# Mutating a nanobody against a Pedobacter DUF6265 family protein

The target, a DUF6265 family protein from Pedobacter: MKMKGNLFVVCKLFMMVSSQLAYSQSKVEKEFEKLEWLVGKWERTNSKPGQSGYEEWAKVTPTKITGKGVTLKGKEIVFLEELEINIQGDEIFYNVKISGEPEPVSFKFTSISNKDFVCENAAHDFPKKITYQKKGKNVTAIVSGNGQVLLYEFSPSTRRTN

The starting nanobody (both chains numbered sequentially): QVQLQESGGGLVQAGGSLRLSCAASGIILDNFNLAWYRQTPGKQRERIAIISFFVLDQYVDSVKGRFTISRDDAKNTMYLQMNSLIPEDTAVYYCNLGPFGRARGKTFWGRGTQVTVSS

Predicted structure:
């Protein structure tokens, strides 16, 4: 009786702890799934004359989406950003890799829906905030901070969406 | 040392024009977004025009069609042509070099130049 009662209590506490951990992981993973619309290739529609650009996003795991932002003059790549959106603990982060540095620049998600997200890093002078908004088939990315606003417009890539 | 020096400000009657210049030394404009800001007493500094590295030039609605931002890379200088000036344009005007892209970067500010538009 005494040994069986103690084992039952230990098993009950263990199952309660396991349930809480599973619930926590499931919540942030459900939020992460809202980003499925971002996967694909996006052509920039408001580039300067003589330039073009695109973003390309791919889901690598259930907790990681990788991306790149590419700017070209003609056929030459003149600017490249390597990007990653991932889960870290109970939060989602937008990460920008910096060449020659061991750590990325990270922005924490502060808002997420099935068509929008906002991520922020208040410690930066610029950018402090990155916002993505899907409007119909098109996407707007807004990079902002300290009174500066950079607006990037995108449409789905036609070569890849057929 | 990096320095941005504004010039071309001053007093002008309403309806007049001014051209502001921002000469850079110790840095090359090519690697930046180029912007003009203005500030009136008691208000926050407002960006009014930008030449972006990647996207079309942008203006706030209050200056669209009247102000034109431009650059001269050979002179390492940026400009703001201000036409059809009104008293509400009275402010200190600042040039700014900002980073482009999503990674953090350095920002540089000029000292400012006063523009006063009399009625």

All structures and binding effects described here were computed, not measured.

## F to Y at position 54 and N to H at position 96

The binder's F54, in CDR2, packed against the target's T71, F79 and Y152 and made a backbone hydrogen bond with K48. N96, in CDR3, grazed target Q148. The predicted verdict on this mutant was strongly detrimental, and the starting design remained the template. No reliable pose emerged, so neither mutation could be singled out.

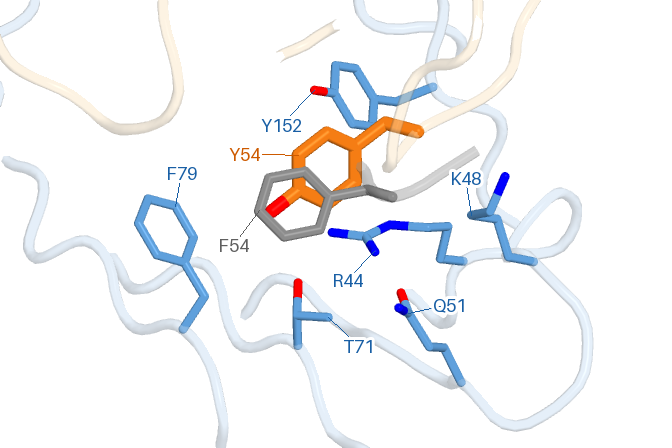
F to Y at position 54, overlaid on the template's pose, with the old side chain gray, the new one orange and target residues including T71, F79 and Y152 blue. These views use one predicted model apiece and draw its polar contacts as dashes; the text counts only contacts that most of the models share.

## I to M at position 51 and V to I at position 55

In CDR2, I51 brushed the target's K48, while V55 rested against its N46 and Y152. With both mutations applied, predicted binding stayed flat, and neither was kept. The new residues made the same contacts, as might be expected when one nonpolar side chain replaces a similar one.

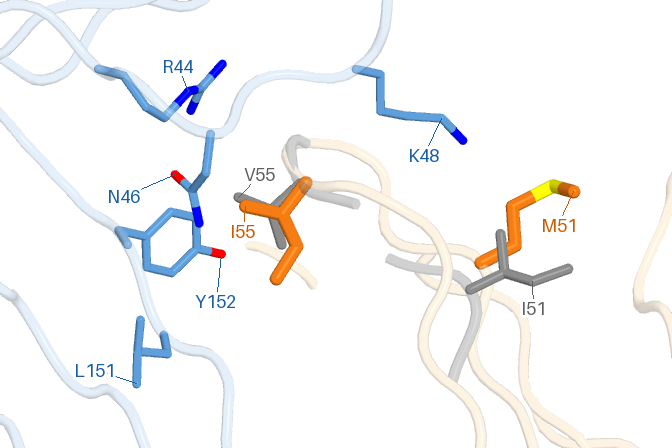
I to M at position 51 and V to I at position 55, near target N46, K48 and Y152.

## F to H at position 54 and G to F at position 105

F54 lay against the target's T71, F79 and Y152, and G105 in CDR3 skimmed its F126. The pair left modelled binding about as it was, and the template stood. H54 packed against target R44, F79 and Y152 and hydrogen-bonded to T71, while F105 found no consistent partner. Position 54 apparently could accommodate a polar ring.

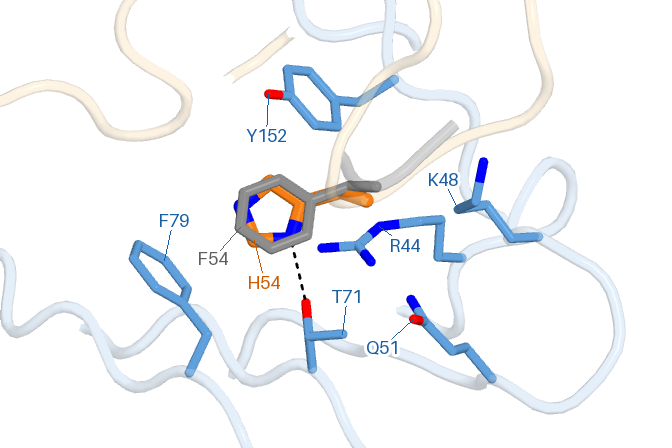
F to H at position 54, among target R44, T71, F79 and Y152.

## V to N at position 55 and D to Y at position 57

V55 contacted the target's N46 and Y152, and D57, also in CDR2, formed a salt bridge with its K48. The computed call was strongly unfavorable, and the mutant was discarded. No dependable pose was found. Making a packing residue polar, removing the charge opposite K48, or both could have been responsible.

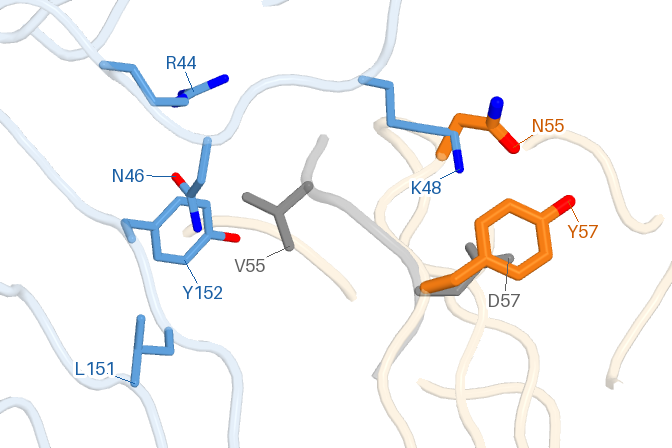
V to N at position 55 and D to Y at position 57, overlaid on the template's pose near target N46, K48 and Y152.

## P to L at position 99 and R to S at position 104

In the starting design's CDR3, P99 packed against target F126 and R104 against target H124. The predicted verdict was detrimental, so the template was unchanged. The mutant's pose was uncertain. Losing proline's rigidity may have loosened the loop, but the two mutations were not separated.

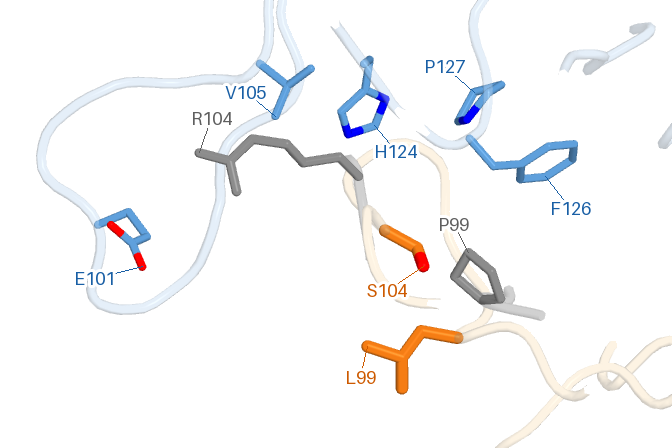
P to L at position 99 and R to S at position 104, near target H124 and F126.

## F to D at position 54

This mutation alone replaced the ring lying against the target's T71, F79 and Y152 with a short acid. Predicted binding went up, and the mutant became the template.

D54 kept the backbone bond to target K48 and added a salt bridge with R44 and a hydrogen bond to Y152. The binder's F53 now packed against target F79. A carboxylate probably suited the nearby arginine and tyrosine hydroxyl better than phenylalanine, whose side chain cannot form such bonds.

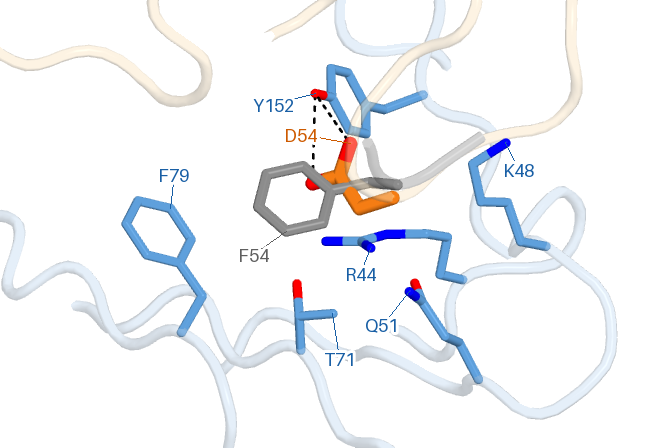
F to D at position 54, among target R44, K48, T71 and Y152.

## S to N at position 52 and V to I at position 55

S52 in CDR2 hydrogen-bonded through backbone to the target's K48, and V55 sat against its N46 and Y152. Together the mutations strengthened modelled binding, and both were carried forward.

Both positions kept their partners, but the binder's D54 traded its backbone bond with target K48 for one with R44 and packed against T71. The loop may have settled differently. I55 had earlier been part of a neutral pair, which left the credit uncertain.

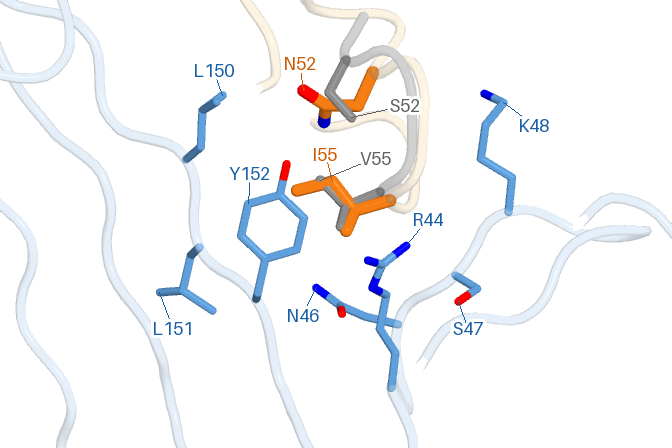
S to N at position 52 and V to I at position 55, near target N46, K48 and Y152.

## L to I at position 56 and R to G at position 104

L56 in CDR2 shared a backbone hydrogen bond with target N46 and packed against N46 and S47. R104 by now only grazed target F126. The computed call was favorable, and this mutant became the template.

I56 retained the N46 contacts, while G104 touched the target only lightly. The binder's K106 and T107 gained contacts with target D125, although D54 lost its salt bridge. Glycine may have let CDR3 lie closer, but its contribution was not isolated.

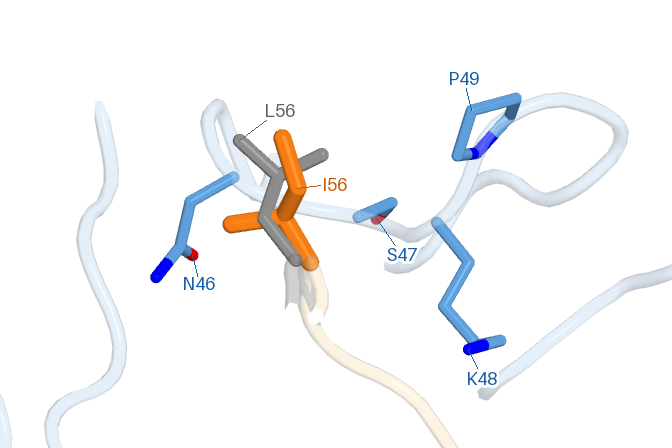
L to I at position 56, beside target N46, S47 and K48.

## I to Y at position 55

I55 was nestled against the target's N46 and Y152. The predicted verdict on tyrosine was strongly detrimental, and isoleucine stayed. The binder shifted, leaving Y55 just brushing target K48. Hydrogen bonds from binder R47, N52 and F53 to target V149, K48 and Q51 disappeared, and new contacts elsewhere did not compensate. The ring was probably too bulky for the site.

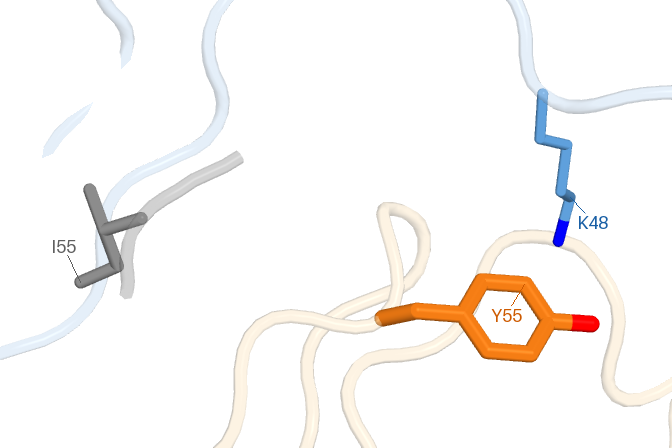
I to Y at position 55, with the old binder overlaid on the new pose near target K48.

## D to A at position 54

D54 hydrogen-bonded to the target's Y152 and, through backbone, to R44. With alanine, predicted binding fell sharply, so aspartate was retained. A54 touched target T71 and made a backbone bond with K48, but lost both earlier partners. Smallness alone evidently did not explain aspartate's advantage; its polar group probably mattered, even in a template lacking the salt bridge.

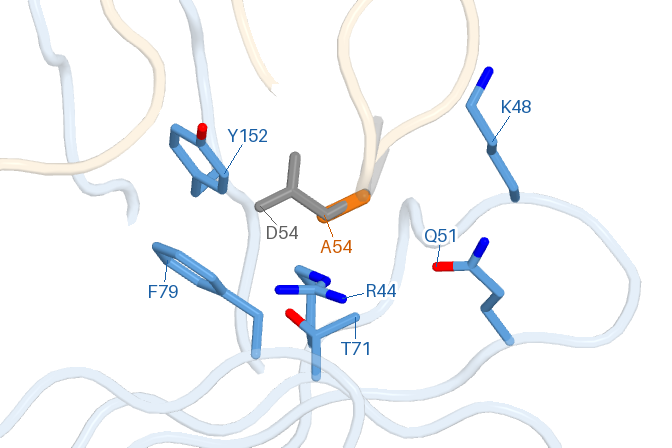
D to A at position 54, among target R44, K48, T71 and Y152.

## I to S at position 55 and F to L at position 100

I55 packed against target N46 and Y152, and F100 in CDR3 against target F79. The pair greatly weakened modelled binding and was dropped. No trustworthy pose remained. Both mutations removed nonpolar surface from packing positions, so either might have caused the loss.

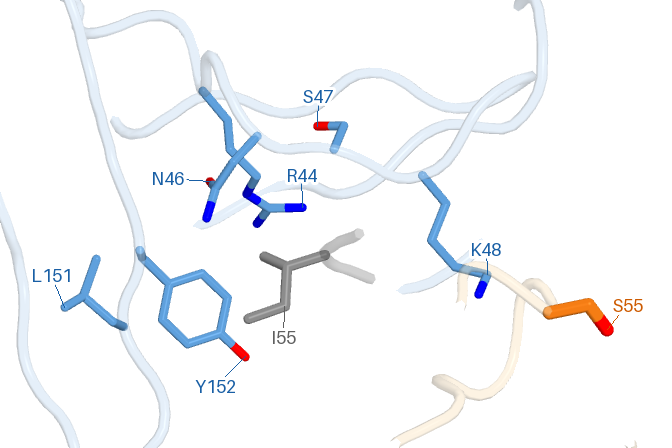
I to S at position 55, overlaid on the template's pose near target N46 and Y152.

## N to Y at position 33

N33 in CDR1 made only glancing contact with target L150. The computed call was neutral, and the template stood. Y33 reached the target's F126, Q148 and L150, and the binder's Y37 and R47 hydrogen-bonded to Q148, while K106 left target D125. The contacts did not explain why this extra packing brought no gain.

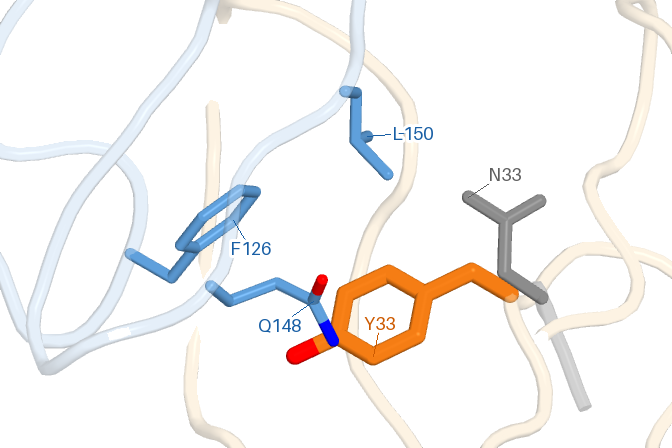
N to Y at position 33, facing target F126, Q148 and L150.

## N to Q at position 52 and T to K at position 107

N52 hydrogen-bonded through backbone to target K48. T107 in CDR3 did likewise with target D125 and packed against F126 and Q148. The predicted verdict was detrimental, and neither mutation was kept.

Q52 preserved its bond. K107 formed a salt bridge with target D125 but gave up threonine's packing, and binder G105 lost its backbone bond to target F126. An exposed charge pair may have been a poor exchange for a close fit, though Q52 could also have contributed.

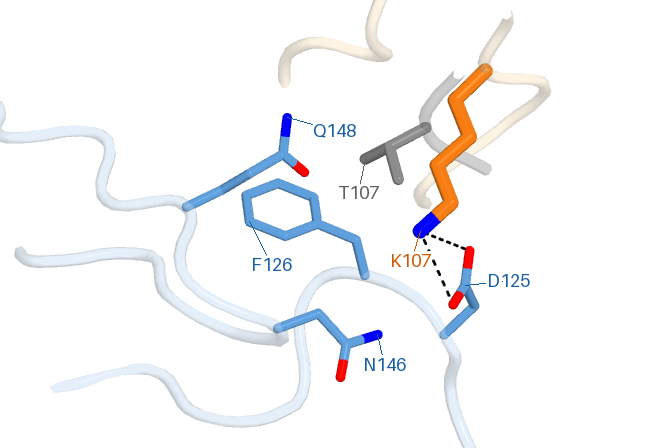
T to K at position 107, near target D125, F126 and Q148.

## Q to E at position 58 and G to L at position 98

Q58 in CDR2 had no lasting target contact, and G98 in CDR3 scarcely reached target Q148. Predicted binding rose, and the mutant became the template.

E58 also lacked a steady partner, whereas L98 packed against the target's F126, Q148 and L150. Binder Y37 bonded to target Q148, and D54 regained its salt bridge with target R44. Leucine covering a largely nonpolar patch was the likelier cause, although it was not tested alone and Y33 had reached that patch without benefit.

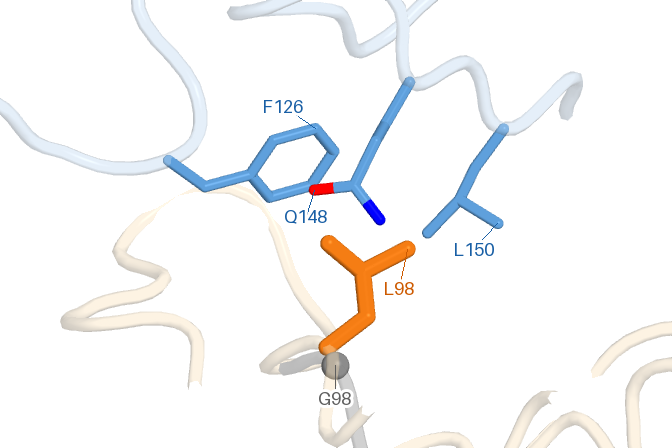
G to L at position 98, facing target F126, Q148 and L150.

## L to D at position 98 and G to A at position 105

L98 covered the target's F126, Q148 and L150, and G105 shared a backbone hydrogen bond with F126. These mutations greatly weakened modelled binding, and the template was retained. Neither new residue held a steady contact, and binder N96 and T107 lost hydrogen bonds to target Q148 and D125. A charge probably suited the nonpolar patch poorly, and alanine may have disturbed a backbone shape open to glycine.

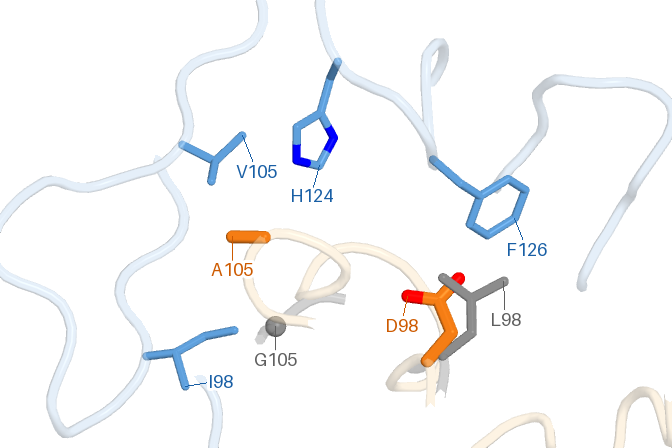
L to D at position 98 and G to A at position 105, with the old binder overlaid on the new pose near target H124 and F126.

## I to D at position 51 and L to Q at position 98

I51 lightly touched target K48, while L98 lay across target F126, Q148 and L150. The computed call was unfavorable, and the mutant was set aside. D51 gained a salt bridge with K48, but Q98 retained only F126. Reduced packing at position 98 plausibly outweighed the new charge pair, though aspartate may itself have been costly at a position usually buried in nanobodies.

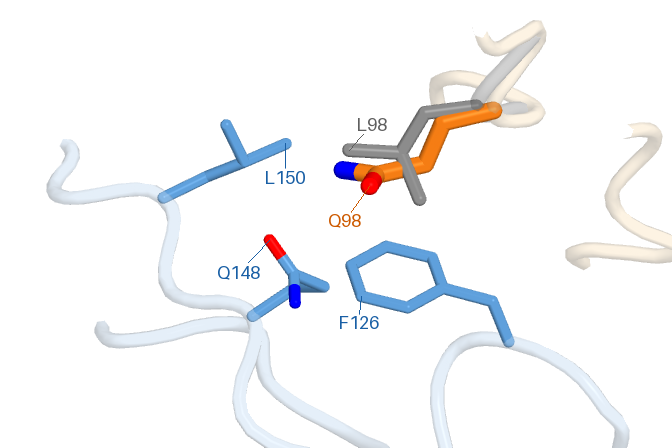
L to Q at position 98, beside target F126, Q148 and L150.

## The resulting design

The best design carried N52, D54, I55, I56, E58, L98 and G104. It was predicted to bind far better than the starting nanobody, with a confidently modelled interface.

Its sequence: QVQLQESGGGLVQAGGSLRLSCAASGIILDNFNLAWYRQTPGKQRERIAIINFDIIDEYVDSVKGRFTISRDDAKNTMYLQMNSLIPEDTAVYYCNLLPFGRAGGKTFWGRGTQVTVSS

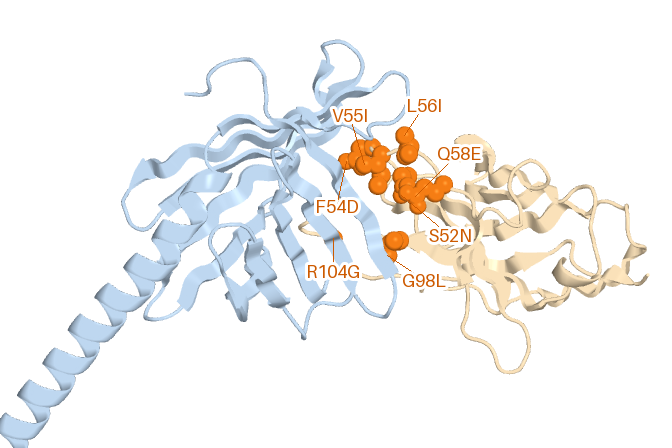
The whole complex, with the target pale blue, the binder pale orange and side chains differing from the start as orange spheres.

## What the predictions favored

In CDR2, the predictions favored aspartate at position 54, facing the target's R44, T71 and Y152, and a compact nonpolar residue at 55, against its N46 and Y152. Backbone hydrogen bonds involving binder positions 52, 53 and 56 and a salt bridge from D57 to target K48 supported them.

In CDR3, they favored leucine at 98 over the target's F126, Q148 and L150, with P99, F100, G105 and T107 retained. Binder R102, never mutated, formed salt bridges with target E55 and E81 and hydrogen bonds with Y94 and Y132.

The clearest changes to avoid were alanine at 54 and tyrosine at 55, each tested alone. Polar residues at 55 or 98 also fared poorly in the predictions, though only in pairs, as did mutants that gained a salt bridge while losing close packing.